# Substitutions in a nanobody against a sterol carrier protein

The target is a sterol carrier protein, or possibly one domain of it, from an unclassified Caballeronia.

Target sequence: MTQTPPDHAPIPARAWFQRFAGHLEQDDDFRAHGRWLTARIAYRCDQQTVVMQIDRGIVLDVVEGYSESDYLISGTREQWNVLFEAGWGLVRLYRTGTLTVRADPVRLMQNWKALFFITEAMRHFSGHA

Starting nanobody: QVQLQESGGGLVQPGGSLRLSCAASGSDYILDIMGWYRQAPGKQRELVAAIIAGGDTGYADSVKGRFTISRDNAKNTVYLQMNSLKPEDTAVYYCTAIDFLRHRRYWGQGTQVTVSS

The predicted pose of the binder on its target:
Amino acid sequence: MTQTPPDHAPIPARAWFQRFAGHLEQDDDFRAHGRWLTARIAYRCDQQTVVMQIDRGIVLDVVEGYSESDYLISGTREQWNVLFEAGWGLVRLYRTGTLTVRADPVRLMQNWKALFFITEAMRHFSGHA
Amino acid sequence: QVQLQESGGGLVQPGGSLRLSCAASGSDYILDIMGWYRQAPGKQRELVAAIIAGGDTGYADSVKGRFTISRDNAKNTVYLQMNSLKPEDTAVYYCTAIDFLRHRRYWGQGTQVTVSS
């Protein structure tokens, strides 16, 4: 039987992402590289999804449940724990197949730095450097 | 250091075809995403097509159905097959590639494509 993650677990807890949104908007690297980003980013862990809706670098909304998105980053709880507990960066997780990233390559070519810095901010917000 | 070298540009009549190639040298690793931009005189540079190492492709609306991007990961080379060419496709075409791990974007020198009678 699938278990709901603890309330403070980073993914896919909506409350965690709502707090993270405030942190992200004040992150200097994201402000420098993500101020033009308009995108819906879905974060999926097992069967649960949270979508972060960003308009020109500002997080407008955090929604539970899957909806149409520009980027889908997905994995199992164990795979996500490699980011949140072991502190691996997104590039390593992507290249090893530990997390799956699905996106239109045109959008990825345009916005890759912003996506990288969002994930780095997630690591820092969770207590990893 | 990674260098990108384009080839295959030239003069072609409307309706014709060209195949562009771009070889990456100075890299012993697969570049995460490769693609093509183009710039016509007096216009801003625009993205044409992109392909990731895993093979997924994307295209600008203006070229969908006419252009096909592909890559050979063993050669670190990206190709752009351009069919049904129109005068508005006239531009300098620039190869670009991104190394996610090293946080670097690379650009080629460009190759001229001219579609004219």

The site is mostly helical, with hydrophobic target residues such as P105, L108, M109 and W112 alongside the charged R95 and D104. Numbering runs sequentially along each chain, without an antibody scheme.

All structures and effects on binding here are computed, not measured. Each variant is built on and compared with the template, the best design so far.

## I98→V

What happens to affinity with I98→V in CDR3?

Prediction: Affinity holds steady. The shorter valine keeps isoleucine's contact with target W112 but loses M109. Binder R105 now rests against M109, perhaps compensating. The template keeps I98.

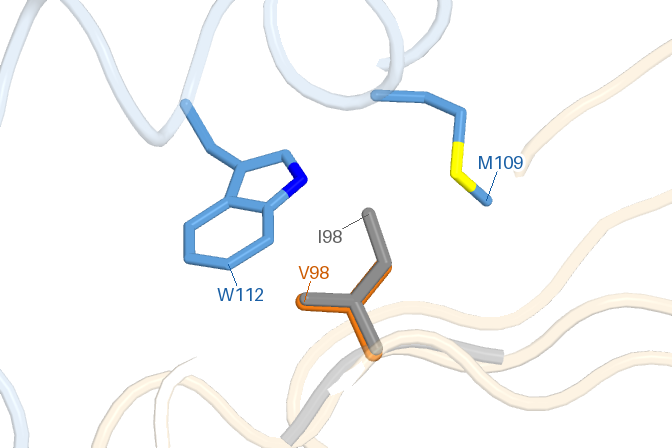
I98→V beside target M109 and W112, with the old side chain gray, the new one orange and target residues blue. Throughout, dashed lines are the polar contacts of just the one model drawn; only those that persist from model to model count as bonds in the text.

## I51→T

Is I51→T in CDR2 an upgrade?

Prediction: No, more of a sidegrade, and it is not kept. Both side chains only graze target P105, which may be why added polarity matters little.

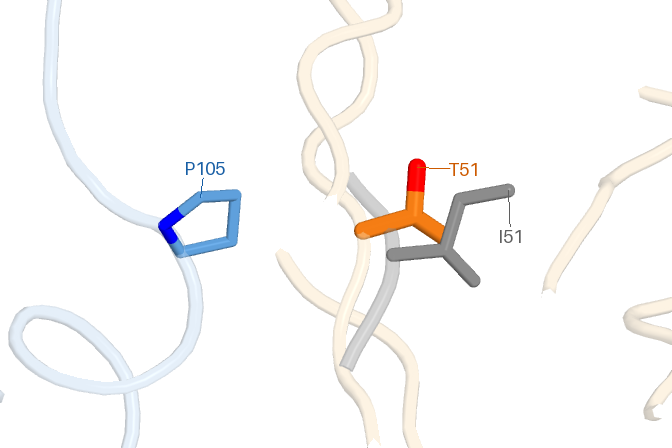
I51→T beside target P105.

## G58→N

Does the nanobody bind worse than the template after G58→N in CDR2?

Prediction: Yes, it binds worse. Glycine hardly reaches target D104, P105 and V106, while asparagine lies against them and hydrogen-bonds to D104. However, binder L47 loses target Q110, and binder A50 and R105 lose contacts with M109. Those losses may outweigh the local gain.

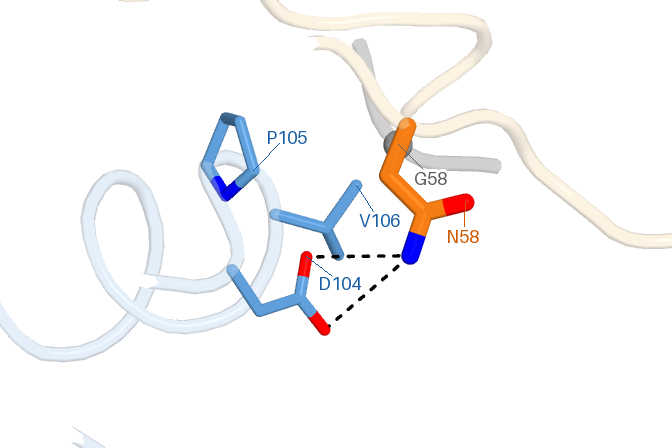
G58→N beside target D104, P105 and V106.

## G54→R

Would you expect G54→R in CDR2 to loosen the nanobody's hold?

Prediction: No, it tightens it. Glycine has no consistent contact, whereas the long arginine just reaches target Y94, though so light a touch hardly explains the gain. R54 joins the template.

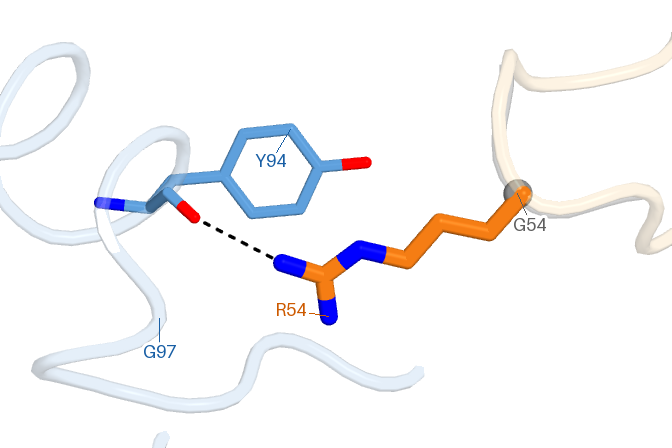
G54→R with target Y94 and G97.

## G58→N and I98→V

Should we worry about combining G58→N and I98→V?

Prediction: Yes, binding worsens greatly. In the template, G58 skims target D104, P105 and V106, and I98 rests on M109 and W112. The variant cannot be placed reliably, so its contacts offer no explanation.

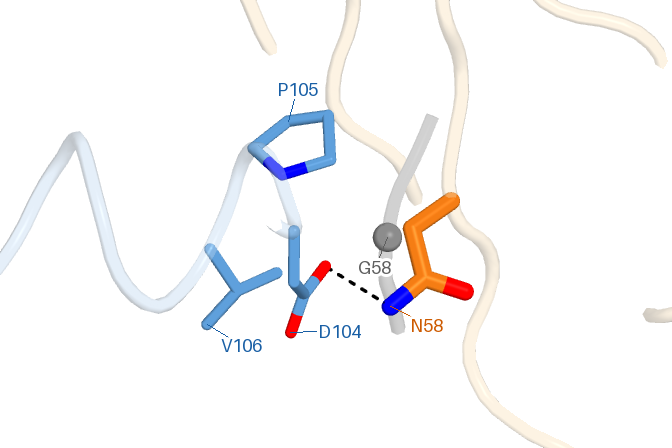
G58→N with target D104, P105 and V106.

## I33→L and G58→N

What happens to affinity when I33→L in CDR1 accompanies G58→N?

Prediction: Affinity falls. Leucine preserves the packing against target P105, L108 and M109, and N58 again bonds to D104. Binder F100 loses target Y94, and binder R105 trades its hydrogen bond to the M109 backbone for contact with W112, changes that may contribute.

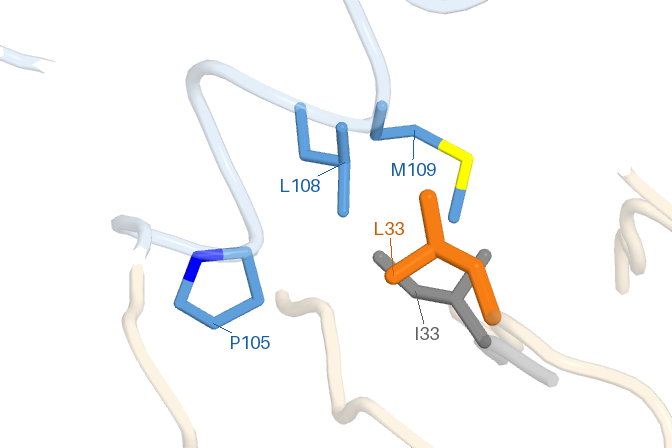
I33→L beside target P105, L108 and M109.

## D56→Y and D99→Y

Is D56→Y in CDR2 with D99→Y in CDR3 an upgrade?

Prediction: No, a downgrade. Position 56 only brushes target P105 either way. Binder D99 forms a salt bridge with target R95, which neutral tyrosine cannot replace. That loss is a plausible cause, though neither substitution is tested alone.

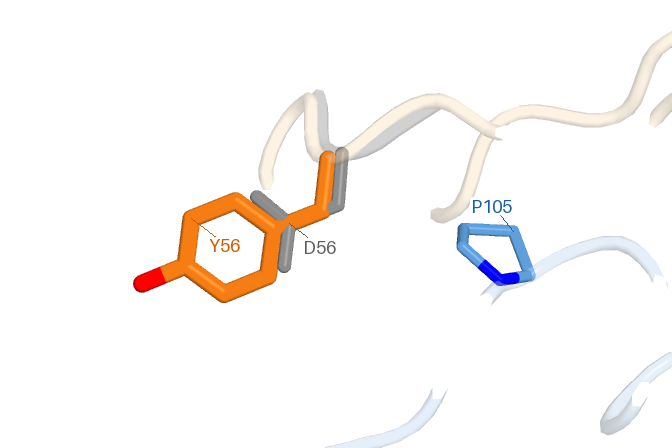
D56→Y beside target P105.

## A50→F and T96→A

Is binding worse after A50→F in CDR2 and T96→A in CDR3?

Prediction: Yes, much worse. Binder A50 fits against target P105, V106 and M109, and T96 also touches M109. No dependable complex emerges for the variant. Phenylalanine may overfill a tight space, while alanine at 96 may remove useful packing.

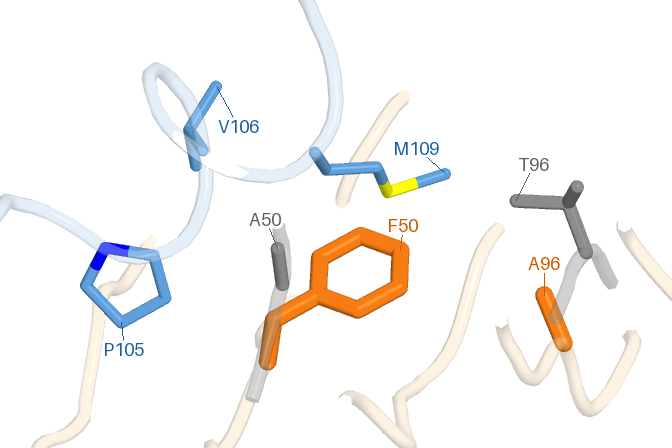
A50→F and T96→A with target P105, V106 and M109.

## I33→L

Would you expect I33→L alone to loosen the hold?

Prediction: No, the hold is about the same. Leucine gives up target P105 but keeps L108 and M109, suggesting that a similarly sized hydrophobic side chain serves equally well. The template is unchanged.

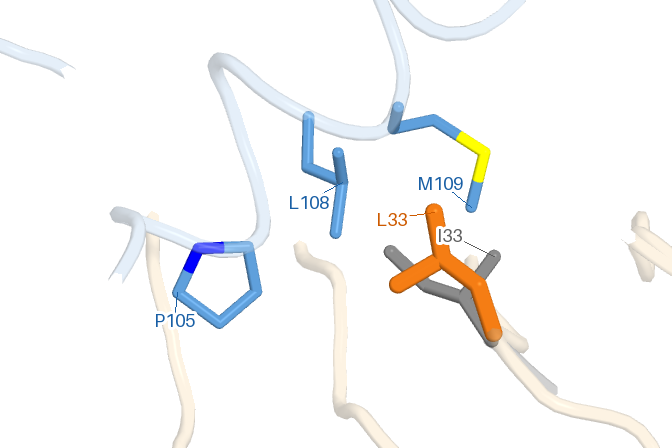
I33→L with target P105, L108 and M109.

## D32→N and G58→T

Are D32→N in CDR1 and G58→T any cause for concern?

Prediction: Yes, binding weakens sharply, and the nanobody's placement becomes uncertain. Asparagine lacks the charge that pairs D32 with target R95, and threonine adds a branched side chain near target D104, P105 and V106. Either could be responsible.

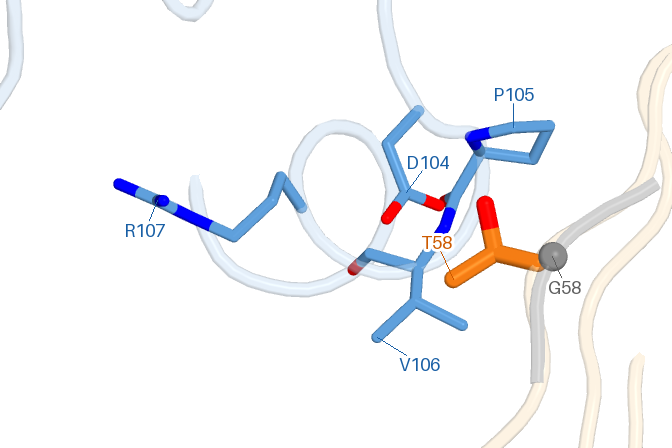
G58→T with target D104, P105, V106 and R107, the variant overlaid on the template's pose.

## G58→N with R54 present

What happens to affinity when G58→N alone enters the current template?

Prediction: Affinity falls steeply. Asparagine replaces glycine's faint contacts with a hydrogen bond to target D104 and packing against D104 and V106. These contacts do not explain the drop, a reminder that a new hydrogen bond guarantees nothing.

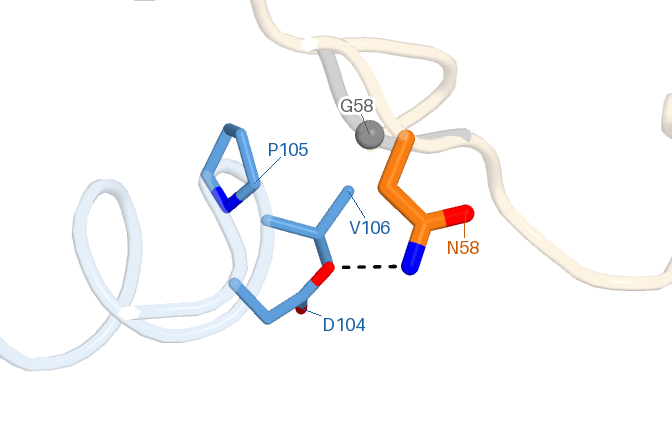
G58→N near target D104, P105 and V106.

## I51→T and I52→D

Is the CDR2 pair I51→T and I52→D an upgrade?

Prediction: No, a downgrade. Position 51 still grazes target P105, but aspartate loses most of I52's contact with that proline, and binder I33 loses its packing there too. Since I51→T was neutral on the starting design, the likelier problem is a charge facing the nonpolar ring.

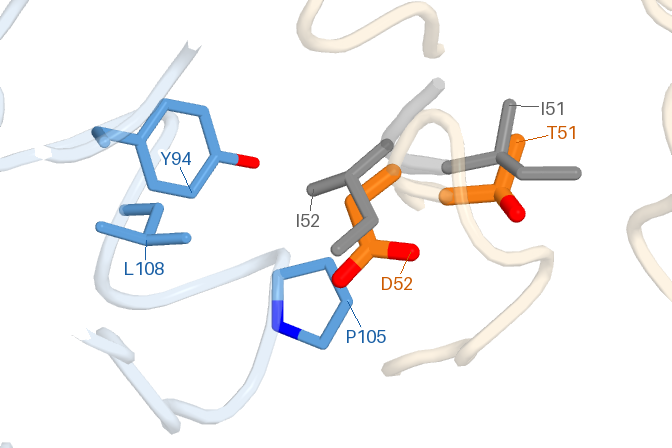
I51→T and I52→D with target Y94, P105 and L108.

## I33→R and Y59→L

Does the nanobody bind worse after I33→R in CDR1 and Y59→L in CDR2?

Prediction: Yes, far worse, with no trustworthy bound arrangement. Arginine would put a charge where I33 meets hydrophobic target P105, L108 and M109. That seems costlier than replacing Y59, which only skims V106, but the effects are not separated.

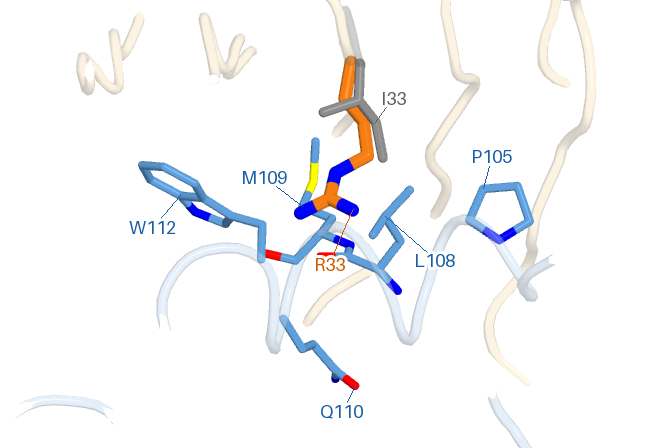
I33→R with target P105, L108, M109, Q110 and W112, the variant overlaid on the template's pose.

## G58→N and H103→G

Would you expect G58→N with H103→G in CDR3 to loosen the hold?

Prediction: No, it tightens it. N58 bonds to target D104 as before. Histidine leaned on target F116, while glycine scarcely touches W112 and F116. Binder F100, L101 and R105 gain contacts with target L115, R95 and W112 respectively, although some others disappear.

Because G58→N alone hurts this template, H103→G makes the difference in this pairing, perhaps by freeing CDR3 to settle differently. Both substitutions join the template.

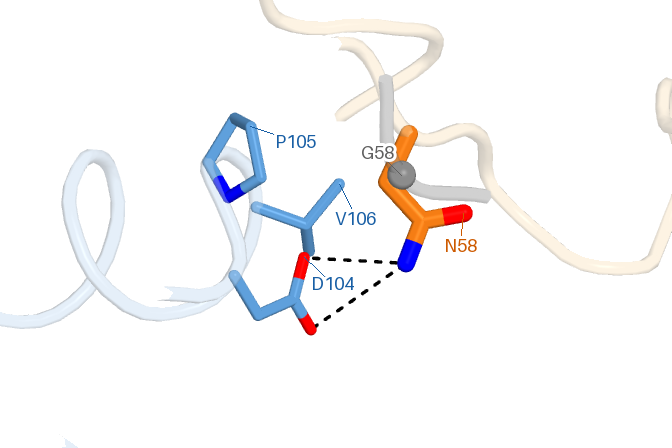
G58→N alongside target D104, P105 and V106.

## I30→Y and G103→M

Should we worry about I30→Y in CDR1 with G103→M in CDR3?

Prediction: Yes, binding worsens. Tyrosine turns a glancing contact with target R95 into packing, and methionine spreads over W112, K113, F116 and F117. However, binder D99 loses its salt bridge to R95, while F100 and L101 lose target L115 and V91 respectively. The added bulk may displace more valuable interactions.

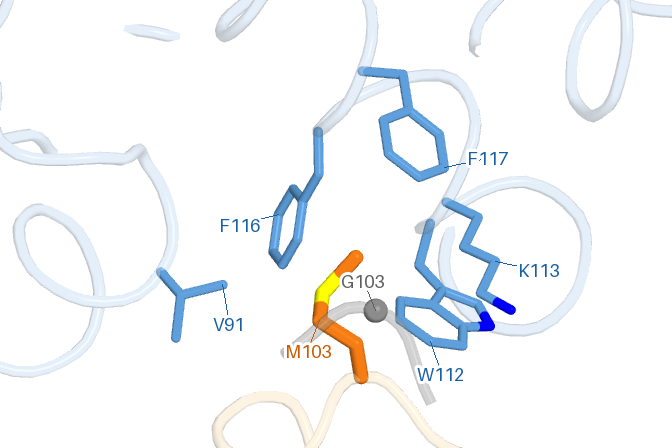
G103→M with target V91, W112, K113, F116 and F117.

## A50→D and R105→L

What happens to affinity with A50→D in CDR2 and R105→L in CDR3?

Prediction: Affinity falls sharply, and the nanobody shifts on the target. Aspartate retains target P105 but loses V106 and M109, while binder position 105 moves from W112 to V106. Binder I33 also leaves L108 and M109. A charge on this hydrophobic patch could drive the shift, though leucine may contribute.

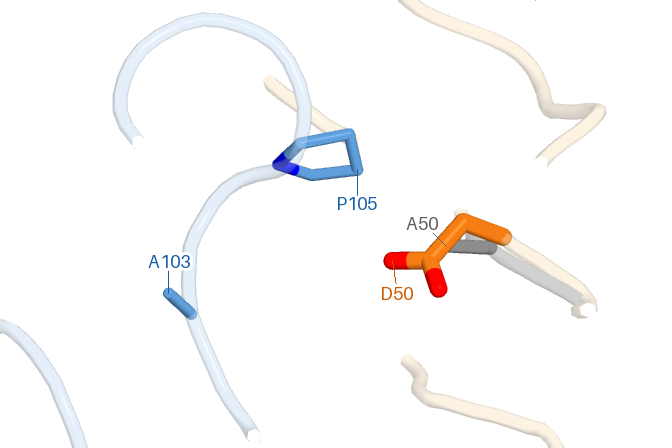
A50→D with target A103 and P105, the template overlaid on the new pose.

## R105→Q

Is R105→Q in CDR3 an upgrade?

Prediction: No, a sidegrade, so R105 stays. Glutamine keeps the packing against target W112 and adds a hydrogen bond to it, suggesting that positive charge is dispensable here.

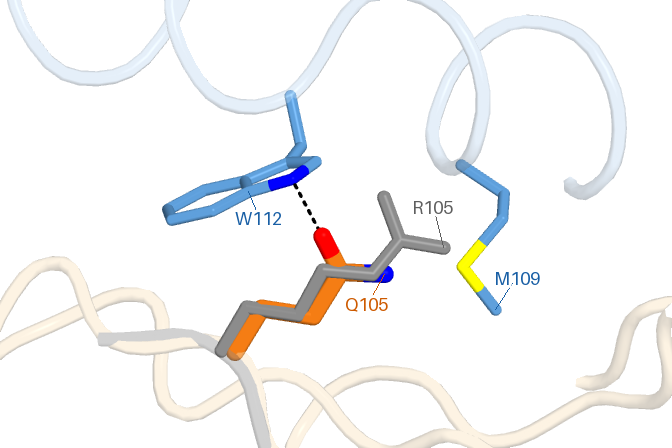
R105→Q with target M109 and W112.

## I33→L and T57→S

Is binding worse after I33→L in CDR1 and T57→S in CDR2?

Prediction: No, it is better, and both are kept. Leucine adds target P105 to isoleucine's contacts with L108 and M109. Serine, like threonine, merely brushes P105. Binder I52 gains target A103 and L108, and N58 gains P105, suggesting a closer fit. I33→L was neutral on an earlier template, and neither substitution can take sole credit here.

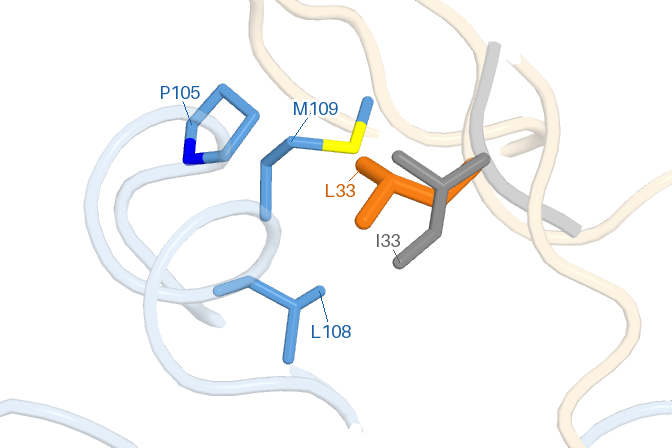
I33→L near target P105, L108 and M109.

## The final design

The best design carries I33→L, G54→R, T57→S, G58→N and H103→G. It is predicted to bind far better than the starting nanobody, with a confidently modelled interface.

Final sequence: QVQLQESGGGLVQPGGSLRLSCAASGSDYILDLMGWYRQAPGKQRELVAAIIARGDSNYADSVKGRFTISRDNAKNTVYLQMNSLKPEDTAVYYCTAIDFLRGRRYWGQGTQVTVSS

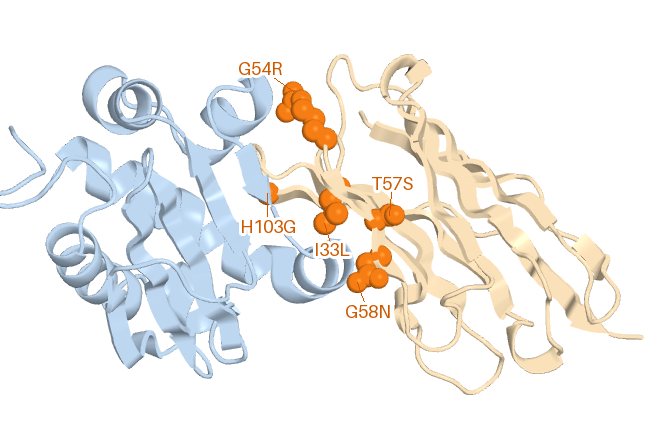
The final complex, with the target pale blue, the binder pale orange and side chains that differ from the start as orange spheres.

## What this target wants

The predictions favor hydrophobic cover for the patch around target P105 and M109: leucine or isoleucine at binder position 33, a small alanine at 50 and isoleucine at 52, supported by Y37, L47, T96 and I98. Binder F100 and L101 extend that cover toward target V91, with F100 also reaching W112, L115 and F116.

They also favor keeping binder D32 and D99 paired with target R95, and arginine at 54, which in the final model hydrogen-bonds to the backbone of target Y94 and R95. Asparagine at 58 is favored only alongside glycine at 103. Arginine or glutamine suits binder position 105.

The less successful variants, mostly paired substitutions, argue against charges at binder positions 33, 50 and 52, added bulk at 50 or 103, and removal of the acids that meet target R95.